How does a small protein grip a surface that mixes greasy aromatic rings, exposed backbone and charged side chains? The rings call for nonpolar cover, the backbone needs hydrogen-bond partners, and the charges must stay wet or find their opposites. The target posing this problem is a bacterial protein containing a type IV Mrr restriction endonuclease domain, and the binder is a 94-residue minibinder.

Target sequence: MAAKNKDFPWMSHSREYQFFEDRMHSHSKVSAVSKVNGGLYDITLKNGQKLRTFICECYSYGLAEYYESVQNLGQLDIIVINSNWCGYSMEAKLHCQEIKVGLFDIRGLMAALNQPKHWEYLTQYERENLNN

Starting binder sequence: NRRRYFRDSRLYRDYMRFLRRMERILERILRNLRRGRDSRRLIDRALRAIREFRRENPNYYISGGYDKLEEMRRNGVSEDTLRDMLEEARDLLQ

Backbone model:
């Protein structure tokens, strides 16, 4: 399975989030990174905006997983899939985008934070497939 | 059991085939590293495997491993990173 823990919040205890934290602290638009609980973070941007962010190692992140995330954690601004080989469905991506929630991997998040409407960021691959 | 996490049987078959291919390529890269051999061609094969999977399965975006492979192609293989990537692939195949 993608994560060693099948139960919510779908995190592997063998994975360190130091890479994510380092990337956020080094981002030119980020002023603070605050760990809340179990993969949940508050990312504060230099403009004062706070982004409630859930990072997880979910095996396959789809709409059902999104609804479970919100049911357990409340409103989210960003969801990050932290895995080498697991991913998310384009259905979940588009749904999140419609309600102003960003769904990314770590690299996608780094790029998305460079624009005011982070949820609108699409990788080149995503832009090419969704515009057809 | 893993099949239940996938909404369609074609995606599941393609994903498992992709992981098996990735595991083999990563194992060869690890062997090359231990023998002091260059792995740029094998890394290119791994990157192509990801692009092929994405093209065939546009409704499922594979996260993170592509960037790590690109970094290792430019800057040299990290054994710790490679072992982590291989271990995850093997765990997913179990």
């Amino acid at each position: 399975m993608a994560a060693k823990n099948k139960d919510f919040p779908w995190m592997s205890h063998s994975r360190e989030y130091q890479f994510f934290e380092d990337r956020m602290h080094s981002h030119s638009k980020v002023s603070a990174v605050s760990k809340v609980n179990g993969g949940l973070y508050d990312i504060t941007l230099k403009n004062g905006q706070k982004l409630r962010t859930f990072i997880c190692e979910c095996y396959s992140y789809g709409l059902a997983e999104y609804y479970e995330s919100v049911q357990n954690l409340g409103q989210l601004d960003i969801i990050v899939i932290n895995s080498n080989w697991c991913g998310y469905s384009m259905e979940a991506k588009l749904h999140c985008q419609e309600i102003k929630v960003g769904l990314f991997d770590i690299r996608g998040l780094m790029a998305a934070l460079n624009q005011p409407k982070h949820w609108e960021y699409l990788t080149q691959y995503e832009r090419e497939n969704l515009n057809n | 059991n893993r099949r239940r996490y996938f909404r369609d049987s074609r995606l599941y078959r393609d994903y498992m085939r992709f992981l098996r291919r990735m595991e083999r390529i990563l194992e060869r890269i690890l062997r090359n590293l231990r023998r002091g051999r260059d792995s740029r061609r094998l890394i290119d094969r791994a990157l192509r495997a990801i692009r092929e999977f994405r093209r065939e399965n546009p409704n499922y975006y594979i996260s993170g491993g592509y960037d790590k492979l690109e970094e290792m192609r430019r800057n040299g293989v990290s054994e710790d990173t490679l072992r982590d990537m291989l271990e995850e692939a093997r765990d997913l195949l179990q």

All structures and outcomes here are computed predictions, not measurements. Each trial makes substitutions in the baseline, the best binder so far, and is judged against it.

In which direction does Asp67→Glu push predicted binding?

Result: Nowhere; it stays put, and so does the baseline. In the binder's third helix, Asp67 forms a salt bridge with target Arg107 but lies near the like charge of target Asp105. The longer glutamate still touches Arg107, yet has neither the bridge nor the repulsion, so the two changes may cancel.

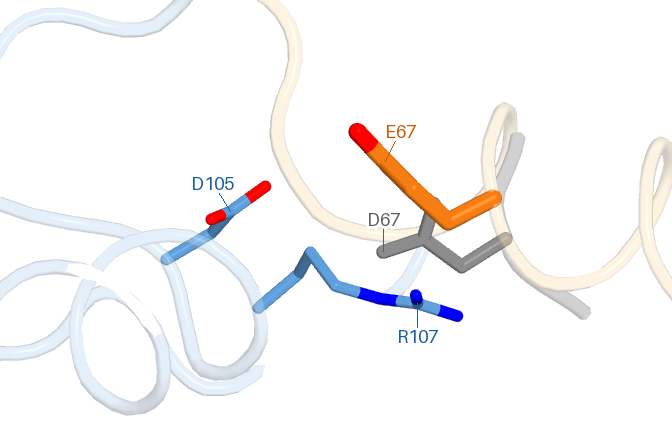
Asp67→Glu beside target Asp105 and Arg107, with the old side chain gray, the new one orange and target residues blue. In every panel, a dashed line is a polar contact in that particular model; the text goes by what most predictions agree on, which may be fewer bonds.

Is Arg54→Asn + Ala89→Met predicted to be affinity-enhancing, affinity-reducing or neutral?

Result: Affinity-reducing, so the pair is dropped. Arg54, in the second helix, lies against target Tyr125 and hydrogen-bonds to it through its own backbone, whereas the shorter asparagine makes no lasting contact. In the fourth helix, Met89 reaches target Trp85, which alanine only grazed. Binder Asn59 also loses its backbone bond to target Met90. Neither substitution can be blamed alone.

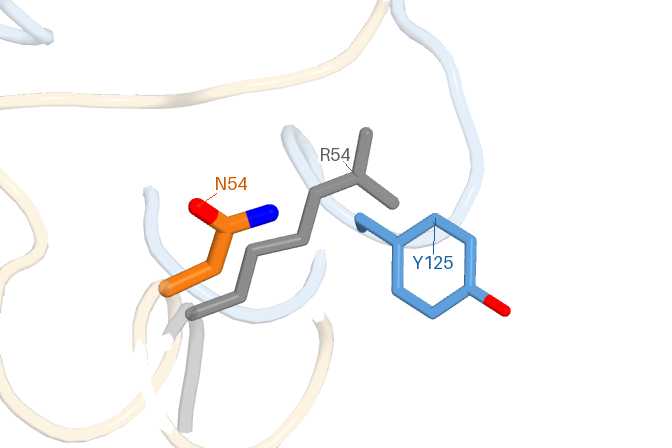
Arg54→Asn, shown with target Tyr125.

Does Tyr15→Val improve predicted recognition of the target?

Result: No; recognition is unaffected, and the tyrosine stays. From the first helix, Tyr15 rests on target Trp85 and hydrogen-bonds to its backbone. Valine does neither, but neighboring Met16 now meets target Tyr59. Binder Phe18, Leu19, Met22 and Leu26 also surround the tryptophan, which may make one lost contact affordable.

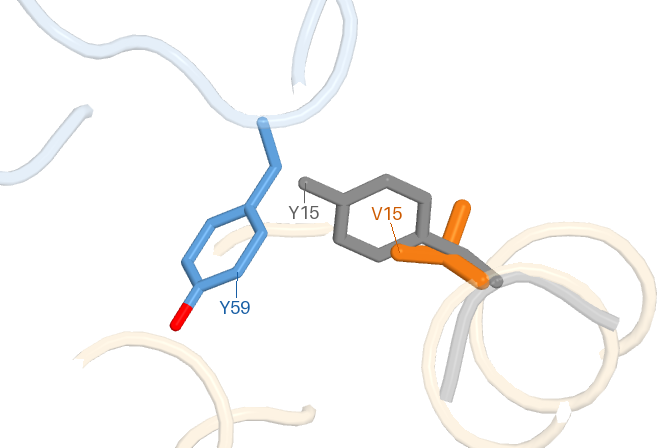
Tyr15→Val near target Tyr59, with the old binder laid onto the new pose.

Is the Phe6→Val + Pro58→Ile variant predicted to bind worse than the baseline?

Result: Yes, far worse, and it is discarded. Both positions lie in loops: Phe6 leans on target Tyr59, while Pro58 only brushes target Met90, Tyr125 and Asn129. The variant has no reliable placement on the target, so its contacts cannot be read. Losing the aromatic ring or the proline's rigidity could each be responsible.

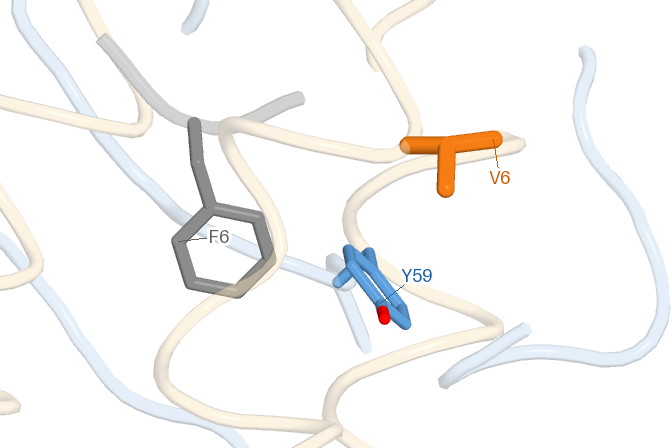
Phe6→Val near target Tyr59, with the variant laid onto the earlier design's pose.

Which way does Tyr61→Ile + Glu88→Ser move predicted binding?

Result: Neither way, and the baseline stands. Position 61, on the binder's strand, pairs backbone to backbone with target Tyr88. Isoleucine keeps that pairing and the contacts with target Tyr88 and Tyr125, trading a hydrogen bond to target Asp105 for packing against target Met90 and Glu126. In the fourth helix, Ser88 hydrogen-bonds to target Asn84 and Trp85 but lacks glutamate's salt bridge to target Arg15. A gain at one position could be masking a loss at the other.

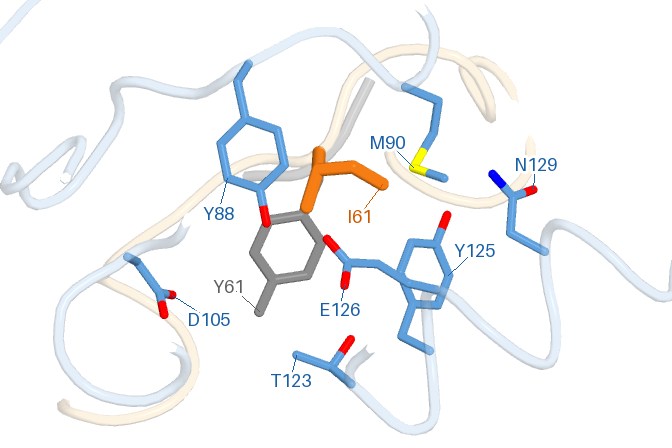
Tyr61→Ile among target Tyr88, Met90, Asp105, Tyr125 and Glu126.

Would you class the predicted effect of Tyr61→Gln as affinity-enhancing, affinity-reducing or neutral?

Result: Affinity-enhancing, and Gln61 enters the baseline. The strand keeps its backbone bond and packing with target Tyr88. Glutamine gives up target Asp105 and Tyr125 and, like isoleucine, reaches target Met90 and Glu126. A side chain less bulky than tyrosine may settle better here, even though binder Arg54 loses its backbone bond to target Tyr125.

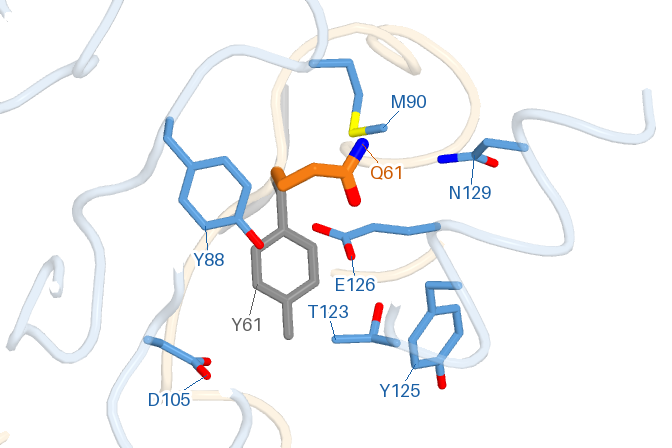
Tyr61→Gln among target Tyr88, Met90, Asp105, Tyr125 and Glu126.

Does Lys68→Arg confer better predicted recognition?

Result: No; recognition is unchanged, and lysine remains. Either residue hydrogen-bonds from the third helix to target Asn84, but arginine brings its positive charge close to target Arg15. That repulsion may offset the contacts that binder Arg54 and Gln61 gain with target Tyr125.

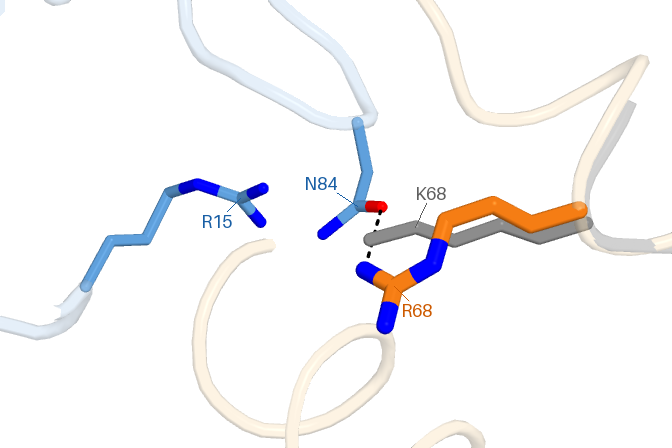
Lys68→Arg beside target Arg15 and Asn84.

Is the Phe6→Met variant expected to be a worse binder than the baseline?

Result: No, they are comparable, and Phe6 is retained. In the baseline this loop residue lies against target Tyr59 and Ser60. Methionine only skims Ser60, and binder Arg2 stops packing against target Tyr59. The ring is evidently not essential, at least when another sizable nonpolar side chain replaces it.

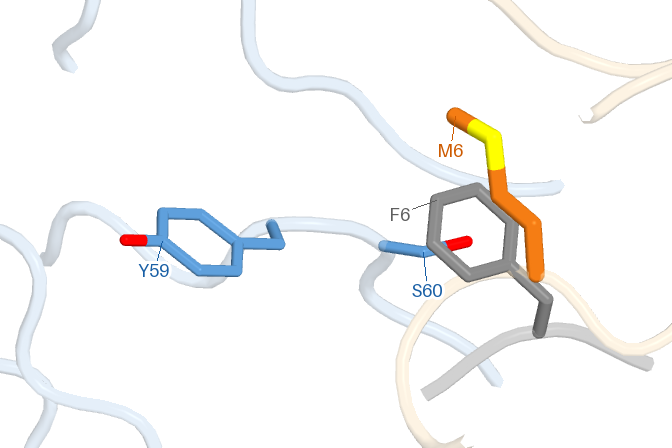
Phe6→Met beside target Tyr59 and Ser60.

In which direction does Gln61→Ile + Lys68→Asn push predicted binding?

Result: Upward, and both are carried forward. Ile61 keeps glutamine's contacts and adds target Tyr125. Its branched, nonpolar side chain generally suits both a strand and aromatic neighbors. Asn68 preserves the hydrogen bond to target Asn84 without a positive charge, and nearby binder Glu71 gains a salt bridge to target Arg107. The credit belongs to the pair, although the result fits the idea that Ser88 hid a benefit of Ile61 earlier.

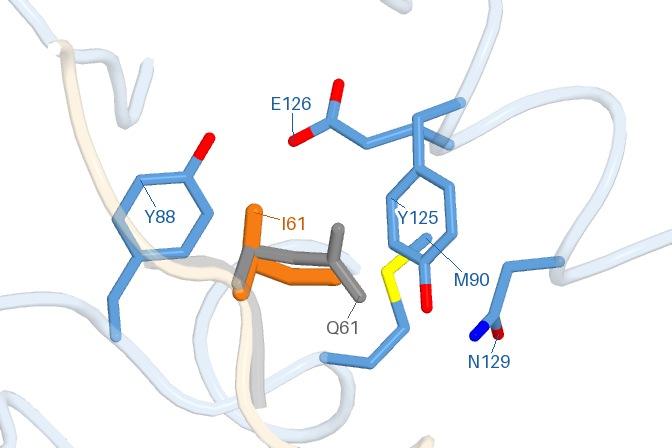
Gln61→Ile among target Tyr88, Met90, Tyr125 and Glu126.

Does the prediction make Tyr5→Met affinity-enhancing, affinity-reducing or neutral?

Result: Neutral, so it is not adopted. In the binder's opening loop, Tyr5 touches target Trp10 and Tyr59, and methionine keeps only Tyr59. Elsewhere, binder Ile50 gains contact with target Trp85. Either that compensates or the Trp10 contact contributes little.

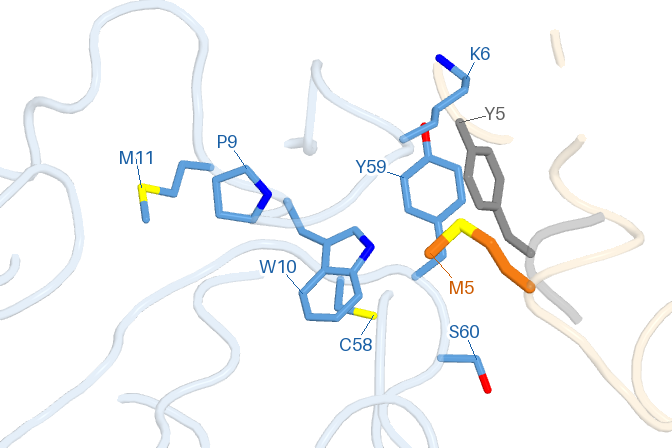
Tyr5→Met near target Trp10 and Tyr59.

Does Leu26→Tyr + Ile62→Trp improve predicted recognition?

Result: No, recognition worsens greatly, and the baseline holds. Leu26 in the first helix and Ile62 on the strand both sit against target Trp85. Tyr26 still does, but Trp62 instead meets target Tyr59, Cys86 and Gly87, with a backbone bond to target Tyr125. The whole binder shifts, and its Arg2 lets go of target Tyr59. Together, the larger rings probably overfill the space around Trp85.

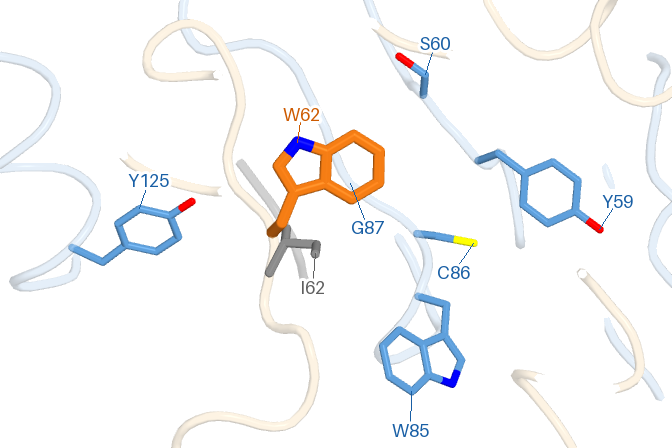
Ile62→Trp among target Tyr59, Trp85, Cys86, Gly87 and Tyr125.

Is the Phe6→Lys + Leu92→Ala variant predicted to bind worse than the baseline?

Result: Yes, much worse, and it is set aside. In the opening loop, Lys6 keeps no stable contact where phenylalanine covered target Tyr59 and Ser60. At the end of the fourth helix, Leu92 touches target His13, Tyr59, Trp85 and Cys86, while alanine reaches only Tyr59. Binder Arg2 and Tyr5 lose contacts too, suggesting that the loop loosens, but this trial cannot separate the two substitutions.

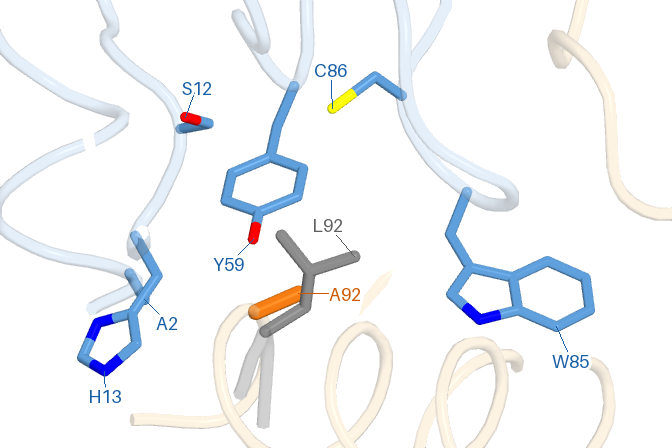
Leu92→Ala among target His13, Tyr59, Trp85 and Cys86.

Which way does Asp91→Phe move predicted binding?

Result: It stays level, and Asp91 is kept. This fourth-helix aspartate hardly reaches target Met1. Phenylalanine finds target His13, while binder Arg2 loses a hydrogen bond to target Tyr59. A ring at the interface's edge may bury too little surface to matter.

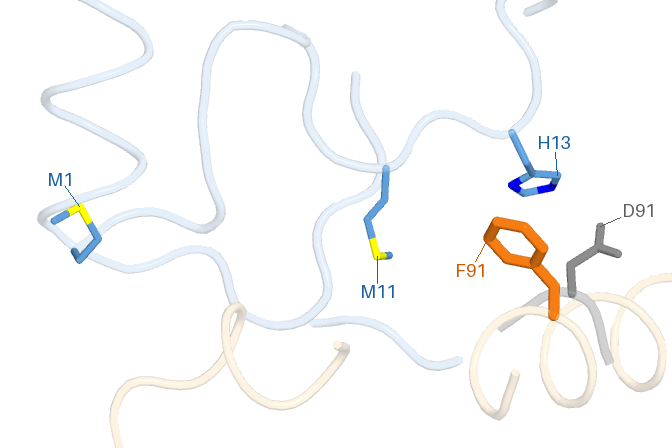
Asp91→Phe near target Met1, Met11 and His13.

Is Leu92→Ala on its own predicted to enhance affinity, reduce it or be neutral?

Result: Neutral, and the baseline keeps leucine. Alanine again touches only target Tyr59, giving up target His13, Trp85 and Cys86, and binder Tyr15 loses packing as well. The contacts do not explain such tolerance. It does imply that the earlier large drop came from Lys6, alone or combined with Ala92. Since methionine is accepted at position 6, a charge there may be the trouble.

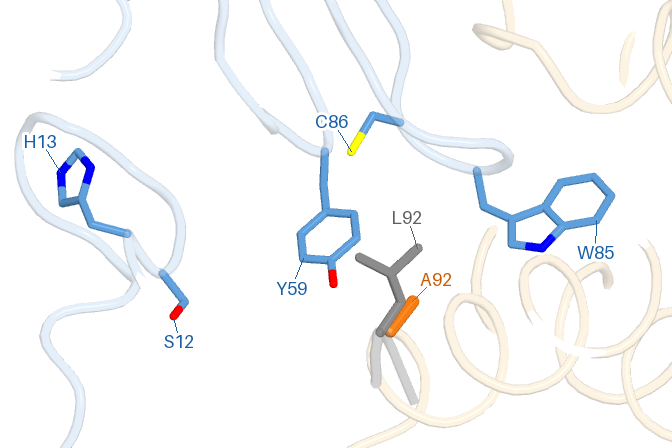
Leu92→Ala beside target His13, Tyr59, Trp85 and Cys86.

Does Asp91→Trp confer better predicted recognition?

Result: No; recognition is about the same, and so the baseline is unchanged. Tryptophan spans target Met11 and His13, which aspartate does not reach, and binder Arg2 again loses its hydrogen bond to target Tyr59. As with phenylalanine, extra contact at this edge brings no net reward.

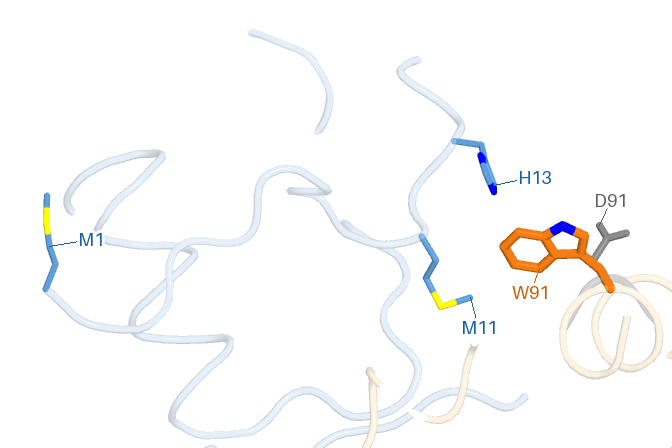
Asp91→Trp near target Met1, Met11 and His13.

Is the Arg54→Ala variant expected to be a worse binder than the baseline?

Result: Yes, far worse, so arginine stays. Alanine still touches target Tyr125 from the second helix, while binder Ile61 loses target Glu126 and binder Tyr5 loses target Trp10. These modest changes do not account for so large a drop. Arginine's long side chain may cover the tyrosine ring more fully or support the binder's own fold, and either would fit the earlier decline with Asn54.

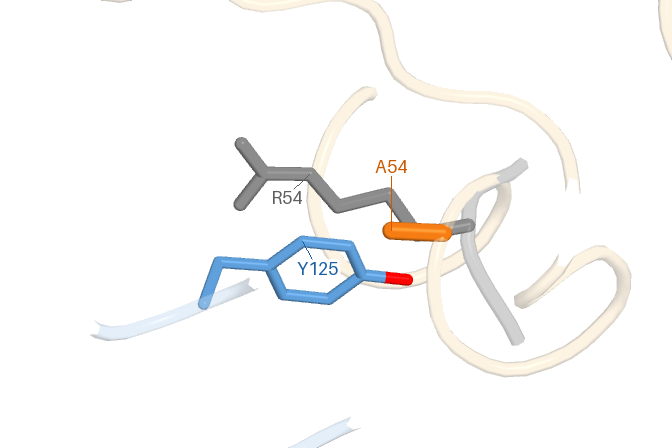
Arg54→Ala, shown with target Tyr125.

In which direction does Gly65→Asn + Ala89→Tyr push predicted binding?

Result: Downward, and neither is kept. Gly65, early in the third helix, makes a backbone-to-backbone hydrogen bond with target Asn84, which asparagine loses. Tyr89 presses on target Trp85 from the fourth helix, while binder Met22 and Leu26 lose touch with that ring. Crowding at either position is plausible.

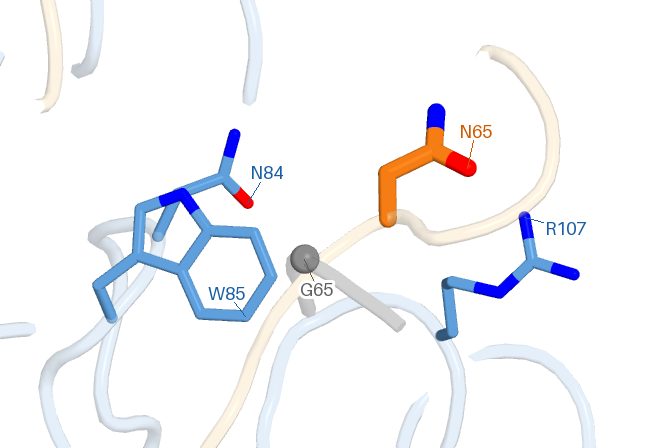
Gly65→Asn near target Asn84, Trp85 and Arg107.

The best design overall carries Tyr61→Ile + Lys68→Asn. It is predicted to bind far better than the starting binder, with a confidently modelled interface.

Final binder sequence: NRRRYFRDSRLYRDYMRFLRRMERILERILRNLRRGRDSRRLIDRALRAIREFRRENPNYIISGGYDNLEEMRRNGVSEDTLRDMLEEARDLLQ

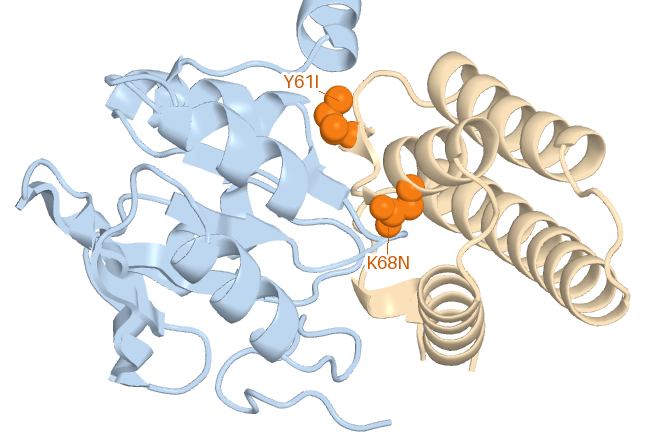
The final complex, with the target pale blue, the binder pale orange and side chains that differ from the start as orange spheres.

What does this target want from a binder? The predictions favor a backbone that pairs with its exposed edge: binder Asn59, Ile61, Ser63, Gly64 and Gly65 bond to the main chain of target Met90, Tyr88, Cys86, Ser83 and Asn84, respectively. At binder position 61 they favor something smaller than tyrosine that reaches target Met90 and Glu126, best seen with isoleucine alongside a neutral hydrogen-bonding residue at 68. Target Trp85 is held by nonpolar binder residues 18, 19, 22, 26, 62 and 85, and target Tyr59 by a group that includes a sizable nonpolar residue at 6. Around these, the favored design keeps binder Arg54 on target Tyr125, binder Asp84 and Glu88 facing target Arg15, and binder Glu71 facing target Arg107.

Above all, the predictions argue against trimming binder Arg54. With less certainty, because the substitutions came in pairs, they discourage lysine at 6, replacing Pro58 or Gly65, and adding bulk at 26, 62 or 89. Binder positions 5, 15, 67, 91 and 92 each tolerate the single substitutions tried, but gain nothing from them.